# Side-chain replacements in a minibinder against Sporolactobacillus chemotaxis protein CheW

Target, CheW: MTIDSEEYSGISVFVGAHEVGLLIKDIQEIIEPVSTFPVPVTDSSLEGLISLRGSVLPVIALKLILHASQSPFTNKDKKYVICAADSKIAALDVDAVGDTFTFDSNQLSDSNYDDQTGIITKQVELSGKTLQILNVSELIQLTSGLNKTTREAIGYSLTN

Starting binder: MTLEEAYEELKKEYGVTSPKEQKAFRELVKELNEAIKEKRINYKGAVFILKHFVKQAKKYGEDFESALKYFIENLLYN

Co-folded model of the target and the binder:
Amino acid sequence: MTIDSEEYSGISVFVGAHEVGLLIKDIQEIIEPVSTFPVPVTDSSLEGLISLRGSVLPVIALKLILHASQSPFTNKDKKYVICAADSKIAALDVDAVGDTFTFDSNQLSDSNYDDQTGIITKQVELSGKTLQILNVSELIQLTSGLNKTTREAIGYSLTN
Amino acid sequence: MTLEEAYEELKKEYGVTSPKEQKAFRELVKELNEAIKEKRINYKGAVFILKHFVKQAKKYGEDFESALKYFIENLLYN
């Protein structure tokens, strides 16, 4: 038994039929979905804003970002995974939460997964599978850029 | 028409009466004017945003100011 405390942990989530991992260090909590309020002139991957204990944060439609296939899960299975990176916070809308997992540094490596978004940068070798790990920092940066692009295009859609 | 004048028309049309909501909307108008000056949005876009929030104000209650602050800081300025 190792007591090094350098073991790392995560939880898998399902986005459509795909399973991806989130590192526990990036997760603040997992909540039942709550109603969002819509905001204008933003990318469709921003579902809206929610209030959590007096703080406001965005809800990211991760299924849209990852171009996920049809989900085998029901709306009852959906969760918001509240994540934080680089002093920013967001709720990830996932179709279901899977199992926790642990790993050591030997099991973590750079990912060769090409999803065209740049938000999967690491993978973990687990018994029986390789699990792709979401880079929460890159995800939040991606969505910020998409929202900026949509806002900057508003003149075209409103001026004829 | 100024954005302030557009807000007054929208306020009347949608029945914005709460002093807290009116304070929050004056802040939004101020920040939208700054965004127009800085060319981050045009006038028609600013009116669209303003109308959106005026129509939705009653839904958000006490969190309205915090939601507007988030929008201004993270979605309007970026």
């Amino acid at each position: 038994m190792t007591i090094d405390s350098e073991e790392y942990s995560g939880i898998s989530v399902f986005v459509g039929a795909h399973e991806v991992g989130l590192l526990i260090k990036d997760i603040q909590e997992i909540i039942e979905p709550v109603s969002t309020f819509p905001v204008p002139v933003t990318d469709s991957s921003l579902e809206g804003l929610i209030s959590l204990r007096g703080s406001v944060l965005p809800v990211i439609a991760l299924k849209l970002i990852l171009h996920a296939s049809q989900s085998p899960f029901t709306n009852k299975d959906k969760k918001y995974v509240i994540c934080a990176a680089d002093s920013k916070i967001a709720a990830l809308d996932v179709d279901a939460v899977g199992d926790t997992f642990t790993f050591d540094s030997n099991q973590l490596s750079d990912s060769n997964y090409d999803d065209q978004t740049g938000i999967i940068t690491k993978q973990v070798e687990l018994s029986g599978k390789t699990l792709q790990i979401l880079n929460v920092s890159e995800l939040i940066q991606l969505t910020s850029g998409l929202n900026k692009t949509t806002r900057e295009a508003i003149g075209y859609s409103l001026t004829n | 028409m100024t954005l302030e004048e557009a807000y007054e028309e929208l306020k009347k049309e949608y029945g914005v009466t709460s002093p807290k909501e009116q304070k929050a909307f004056r802040e939004l108008v101020k920040e939208l004017n700054e965004a127009i000056k800085e060319k981050r949005i045009n006038y028609k876009g600013a009116v669209f945003i303003l109308k959106h929030f005026v129509k939705q104000a009653k839904k958000y209650g006490e969190d309205f100011e915090s939601a507007l602050k988030y929008f201004i800081e993270n979605l309007l300025y970026n």

All structures and binding effects described here were predicted rather than measured, and may be in error.

## Helix 4 and the hydrophobic surface of the target

In step 1, once Y70→Q was in the binder sequence, predicted affinity was far lower. Y70, in helix 4, had rested on the target's strand residues L49, V56 and P58, and with glutamine the complex could not be modelled reliably. A flexible polar amide was probably a poor substitute for a broad ring on this nonpolar patch. The starting design remained the running best.

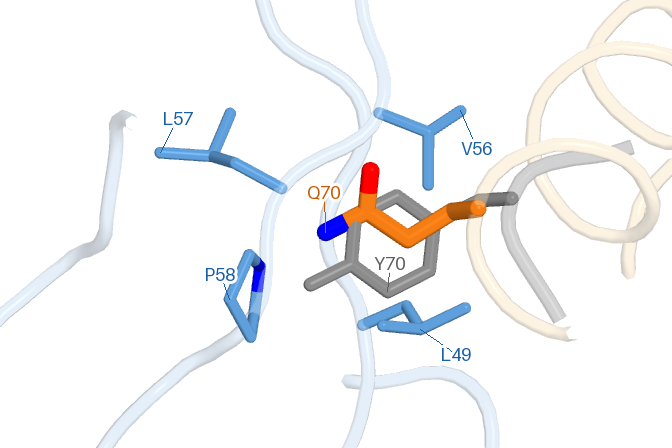
Y70→Q beside target L49, V56, L57 and P58, with the old side chain in gray, the new one in orange and target residues in blue. The close-ups each come from a single predicted structure, whose polar contacts are dashed; the text goes by what most predictions agree on, which may be fewer bonds.

The computed outcome of N42→R/Y70→V, in step 2, was a much less stable complex. Binder loop residue N42 had only grazed target G155, whereas Y70 had covered the strand patch. The variant had no dependable binding mode and was dropped. Valine is nonpolar but may have been too short to replace the ring, although its effect could not be separated from that of the arginine.

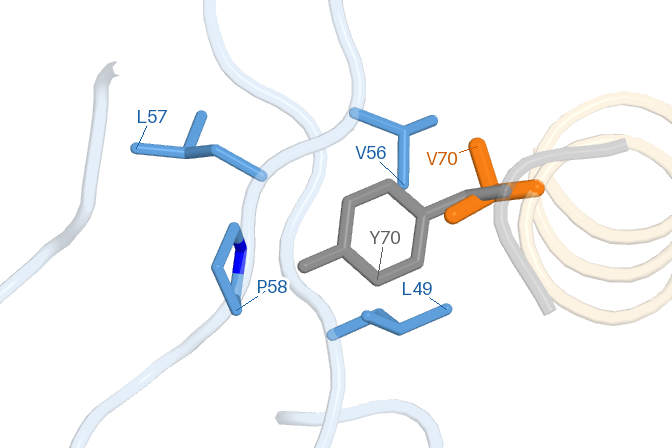
Y70→V with target L49, V56, L57 and P58.

In step 3, R40→K/F71→L appeared to impair predicted binding and was not kept. Binder R40, in a loop, had been in marginal contact with target R151, while F71 in helix 4 had lain against target V39 and P40. Neither new side chain could be placed with confidence. Since lysine preserved the charge, loss of the aromatic ring seemed the likelier cause, but neither replacement was tested alone.

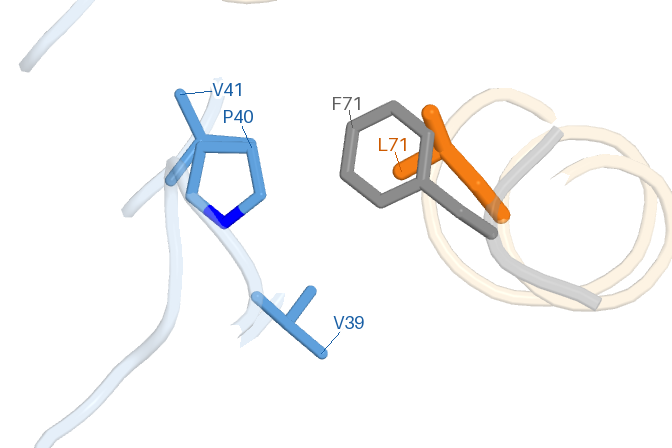
F71→L with target V39, P40 and V41.

## Helix 3 and the target loops

With F53→W, in step 4, the modelled binder appeared to bind about as tightly as the running best. F53 in helix 3 had touched target P40, and the larger tryptophan reached V39 as well. Elsewhere, binder A67 lost contact with target F37, and binder F71 with target V39. The added bulk apparently redistributed the packing without improving it, and phenylalanine was retained.

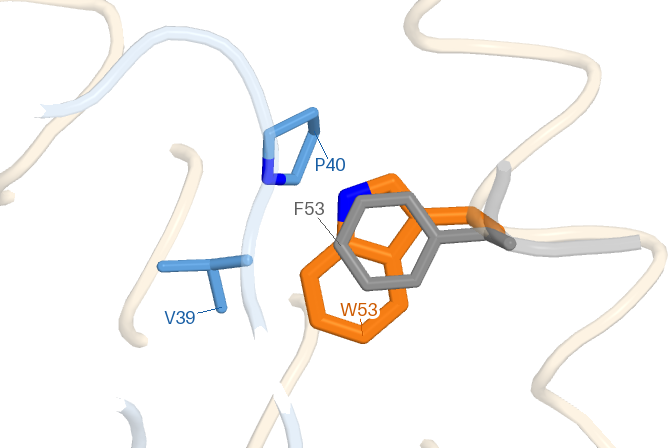
F53→W next to target V39 and P40.

With I49→R, in step 5, the binder was predicted to hold the target less firmly. I49 in helix 3 had sat against target P40 and V41, and the arginine variant gave no trustworthy arrangement of the two chains. A long, charged side chain was probably hard to accommodate against these nonpolar loop residues. The running best did not change.

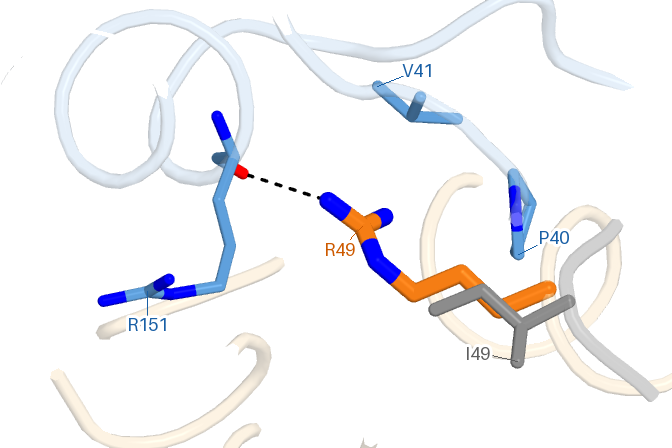
I49→R with target P40, V41 and R151.

In step 6, once K44→R was in the sequence, predicted affinity was essentially unchanged. Binder K44 in helix 3 had made no persistent contact, whereas arginine touched target N160 and formed a hydrogen bond with it. A polar contact at the very end of the target chain may have been worth little, given competition from water and local flexibility. The replacement was not carried forward.

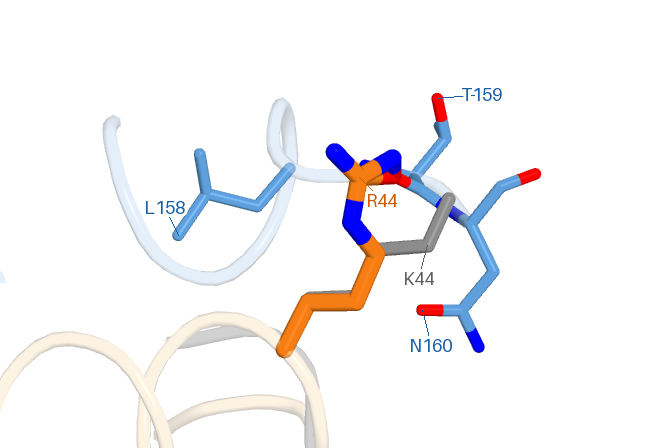
K44→R near target L158, T159 and N160.

## Helices 3 and 4 around target F37 to V41

The computed outcome of A67→I, in step 7, was a far more stable complex. Both side chains at this helix 4 position contacted target F37, but isoleucine offered the ring more nonpolar surface and plausibly filled space that alanine had left open. Binder F53 also gained contact with target V39, and binder Y60 formed a hydrogen bond to the backbone of target P38, although binder L75 lost contact with V39. This variant became the running best.

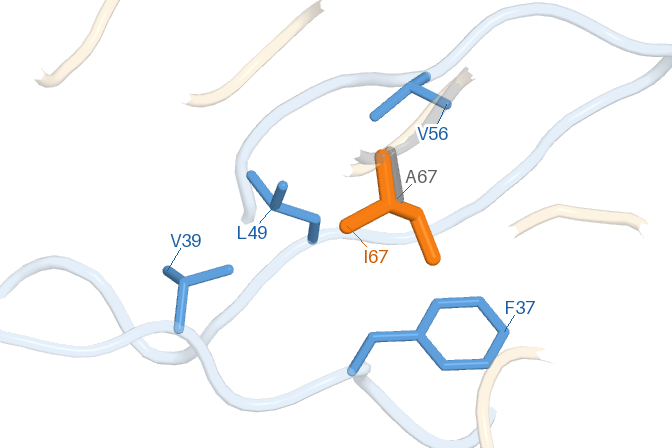
A67→I among target F37, V39, L49 and V56.

With H52→F/S66→K, in step 8, the binder appeared to bind more tightly in the prediction. In helix 3, phenylalanine gave up the histidine's hydrogen bond to the backbone of target P38 but stayed against P38, V39 and P40, a stretch chemically suited to a nonpolar ring. In helix 4, S66 had only brushed target V56, whereas lysine lay against target G54 and hydrogen-bonded to its backbone. Binder D63 gained contact with target F37, and binder F48 lost target P40. Either replacement could have supplied the benefit, and both joined A67→I in the running best.

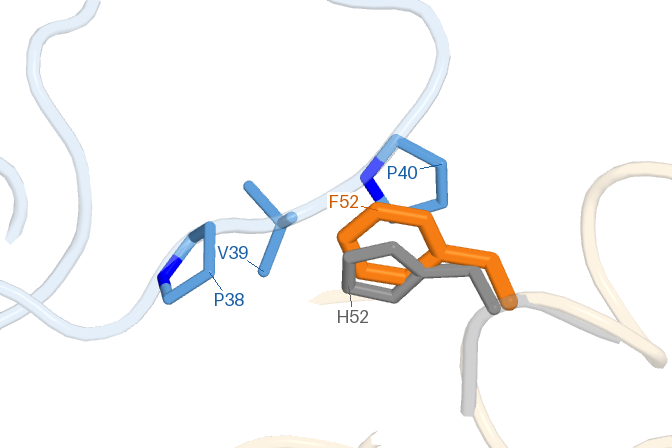
H52→F alongside target P38, V39 and P40.

In step 9, F48→Y appeared to have little effect on modelled binding. F48 in helix 3 had contacted target V41, I154 and L158; tyrosine kept V41 and L158 but not I154. Its hydroxyl found no hydrogen-bond partner on the target, so the two rings seemed to serve much the same purpose. F48 stayed in the running best.

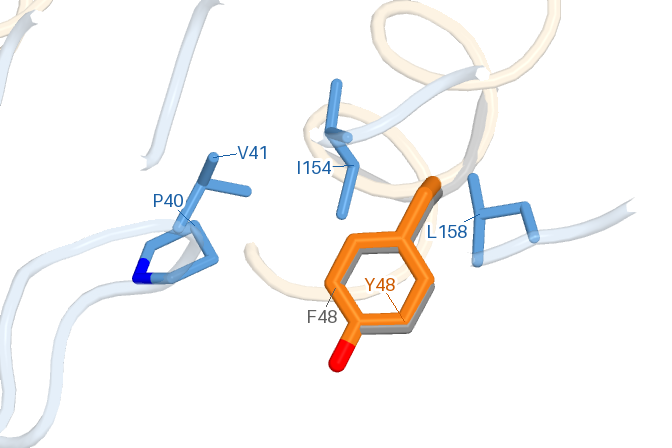
F48→Y with target P40, V41, I154 and L158.

With Y60→N, in step 10, the binder was predicted to hold the target far less firmly. Asparagine at this helix 3 position still touched target F37 but lacked the tyrosine's hydrogen bond to the P38 backbone, probably for want of reach. Binder F53 and Q56 gained contact with F37 as D63 lost it, and binder F48 regained target P40. In the binder loop, R40 lost its backbone hydrogen bond to target R151, and I41 parted from target I154. The new contacts apparently did not compensate, and Y60 was kept.

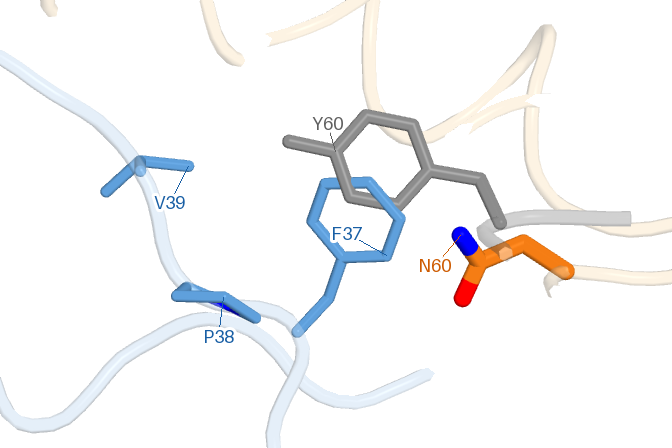
Y60→N beside target F37, P38 and V39.

## The binder's C-terminal region and the target helix

In step 11, once F71→N/L75→T was in the sequence, predicted affinity was far lower. In helix 4, F71 had covered target P40 and V41, while L75 had nestled against target T42, L46 and N147 and hydrogen-bonded through its backbone to R151. No reliable complex emerged, and the variant was discarded. Making both residues smaller and polar probably removed important hydrophobic burial, though the share of each was unresolved.

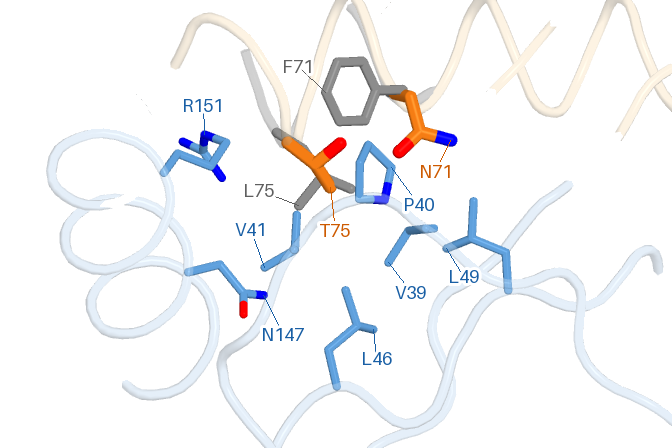
F71→N/L75→T with target V39, P40, V41, L46, L49, N147 and R151.

The computed outcome of F48→M/L76→I, in step 12, was a less stable complex. Methionine kept target I154 but lost the ring's contacts with V41 and L158. In helix 4, I76 made a backbone hydrogen bond to target R151, which L76 had scarcely reached. Binder F71 gained target V39, but binder I41 lost I154, and binder R40 came close to the similarly charged R151. Reduced packing and charge repulsion may both have contributed, and neither replacement was kept.

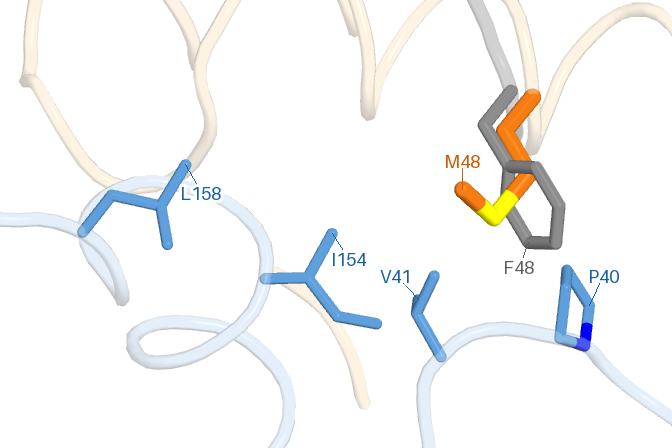
F48→M with target P40, V41, I154 and L158.

In step 13, I41→M/N78→E appeared to impair predicted binding. Binder loop residue I41 had leaned on target R151 and I154, whereas methionine made no lasting contact. The binder's terminal N78 had hydrogen-bonded to target S144 and R151; glutamate only skimmed target K88, K148 and R151, forming no salt bridge despite its complementary charge. The backbone hydrogen bond from binder R40 to R151 also disappeared. Either replacement could have loosened this edge of the interface, and the running best stood.

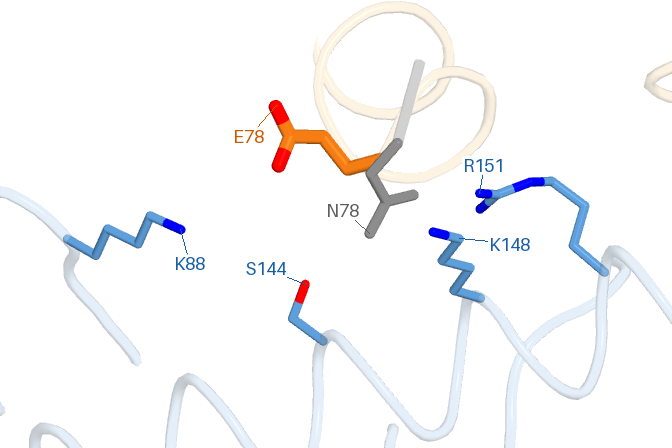
N78→E near target K88, S144, K148 and R151.

## Along the face of helix 4

With Y70→M, in step 14, the modelled binder appeared to bind far less tightly. Methionine still contacted target L49, V56 and P58, suggesting that this patch favored the flat shape of a ring over nonpolar contact alone. Binder I67 gained target V56, and the backbone of binder L76 bonded to target R151, but binder R40, I41 and L75 lost their respective links to target R151, I154 and T42. Tyrosine was retained.

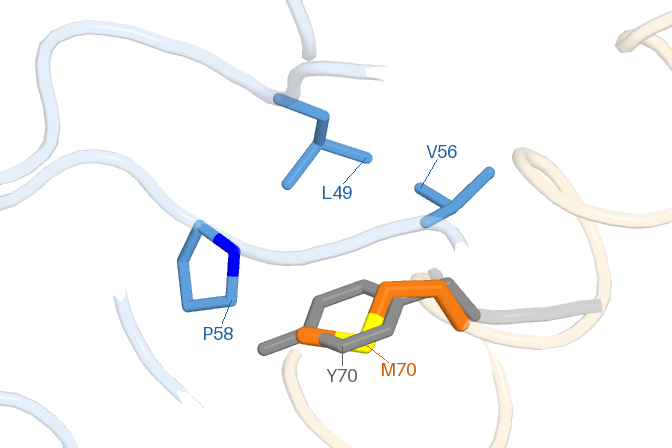
Y70→M against target L49, V56 and P58.

With L76→M, in step 15, the binder was predicted to hold the target much less firmly. Both side chains made only glancing contact with target R151, so the local contacts did not explain the loss. Elsewhere, binder N42 gained contacts with target L158 and T159, while binder R40, I41 and L75 lost their respective links to target R151, I154 and N147. The effect may therefore have been an indirect shift along the target helix. L76 was kept.

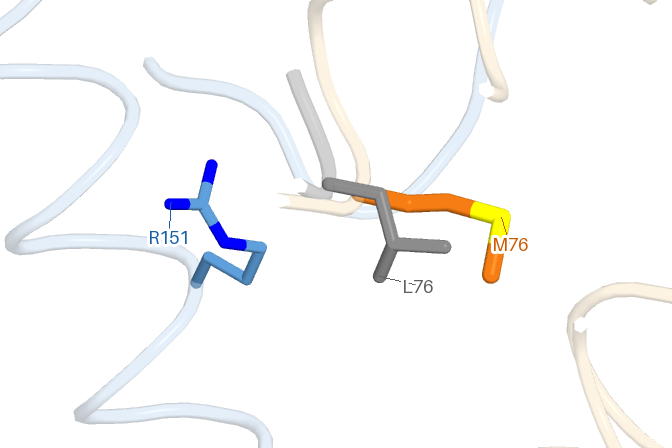
L76→M beside target R151.

In step 16, once I67→V/F71→Y was in the sequence, predicted affinity was about the same. Valine preserved the contact with target F37. Tyrosine stayed on target P40, exchanged V41 for V39 and added a hydrogen bond to the P40 backbone, while binder L76 gained a backbone hydrogen bond to target R151. Both replacements may have been neutral, or their effects may have cancelled. Neither entered the running best.

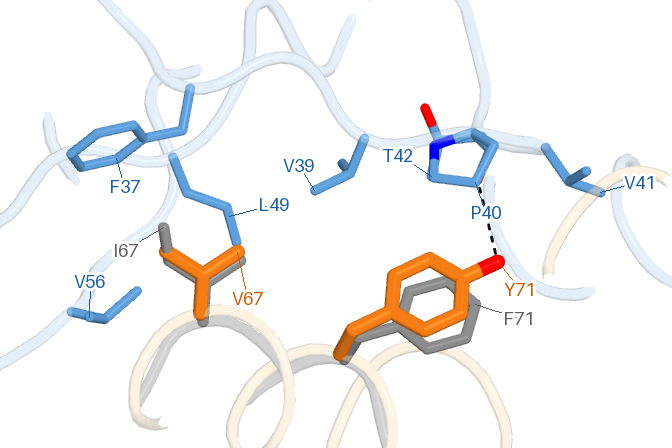
I67→V/F71→Y with target F37, V39, P40, V41, T42, L49 and V56.

## Contacts around target P40, S51 and R151

The computed outcome of I49→T, in step 17, was a more stable complex. Threonine in helix 3 kept contact with target P40 but not V41. Binder F48 regained P40, and binder N78 added a backbone hydrogen bond to target K148, although binder I41 lost target I154. Taken with the earlier arginine result, this suggested that compactness mattered more here than hydrophobicity, perhaps because it let neighboring residues settle. The replacement was carried into the running best.

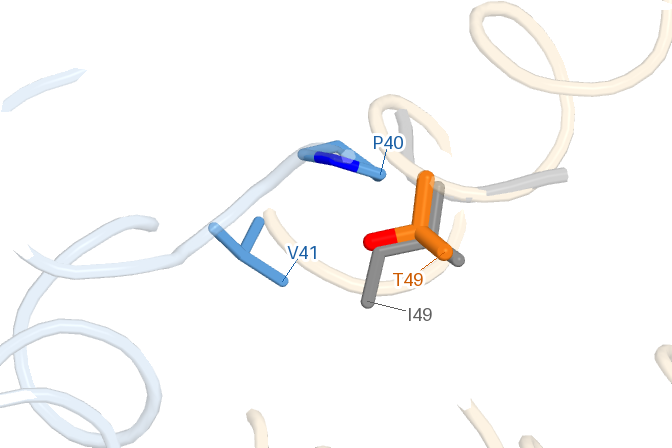
I49→T next to target P40 and V41.

In step 18, G45→E/D63→H appeared to impair predicted binding severely. G45 in helix 3 had lain just within reach of target V41, I154, G155 and L158, and glutamate formed a salt bridge with target R151. In helix 4, histidine preserved the aspartate's contact with target F37 and hydrogen bond to S51. Binder N74 and L75 made new backbone hydrogen bonds to target G145 and L146, but L75 lost target N147 and R151, and binder N42 lost G155. A side chain in the space left by glycine may have forced a rearrangement that outweighed the salt bridge. The pair was dropped.

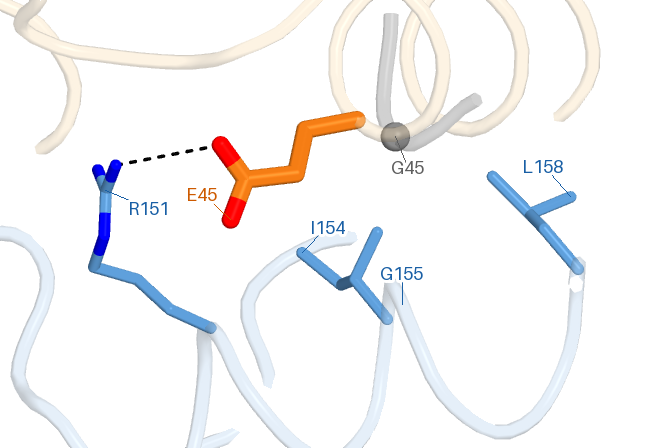
G45→E with target R151, I154, G155 and L158.

With D63→H/F71→W, in step 19, the modelled binder appeared to bind about as tightly as the running best, which was retained. Histidine again touched target F37 and S51 and hydrogen-bonded to S51. Tryptophan spanned target V39, P40 and V41 and bonded to the P40 backbone. Binder F53 lost V39, and binder N78 exchanged packing against target K148 for a hydrogen bond to the backbone of target S144. Tolerance of histidine here pointed to G45→E as the main liability in step 18, unless tryptophan had masked a cost.

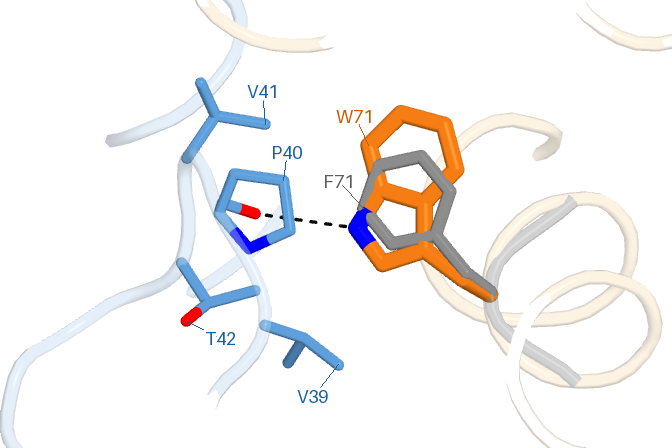
F71→W alongside target V39, P40, V41 and T42.

## The interface as a whole

The best design overall was that of step 17, carrying I49→T/H52→F/S66→K/A67→I. It was predicted to bind far better than the starting design, and its interface was modelled with confidence.

Its sequence was: MTLEEAYEELKKEYGVTSPKEQKAFRELVKELNEAIKEKRINYKGAVFTLKFFVKQAKKYGEDFEKILKYFIENLLYN

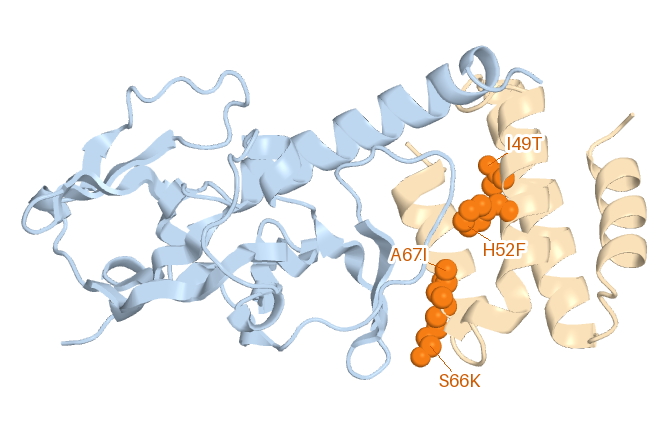
The whole final complex, with the target in pale blue, the binder in pale orange and the side chains that differ from the start as orange spheres.

The predictions favored a largely aromatic and nonpolar binder face over the target's F37 to V41 loop and its L49, V56 and P58 strand patch. Binder position 70 did best with tyrosine, as did position 60, where it reached the target backbone. Isoleucine in place of alanine at 67, against target F37, gave the clearest gain. Position 71 accepted phenylalanine, tyrosine or tryptophan in the combinations tried, and rings also suited 48 and 53, with no benefit from enlarging them. Compact threonine was preferred at 49. F52 and K66 were favored as a pair, although only F52 remained among the final design's steady contacts. Toward the target helix, the predictions favored keeping binder I41, G45, L75, L76 and N78, of which only L76 was tested alone.

The predictions argued against removing the ring at binder position 60 or 70, and against arginine at 49 or methionine at 76. Paired replacements also cautioned against non-aromatic residues at 48 and 71, a small polar residue at 75 and glutamate at 45. An added hydrogen bond or salt bridge did not by itself ensure better predicted binding, which seemed to depend more on side chains that fitted the target's nonpolar surface without displacing their neighbors.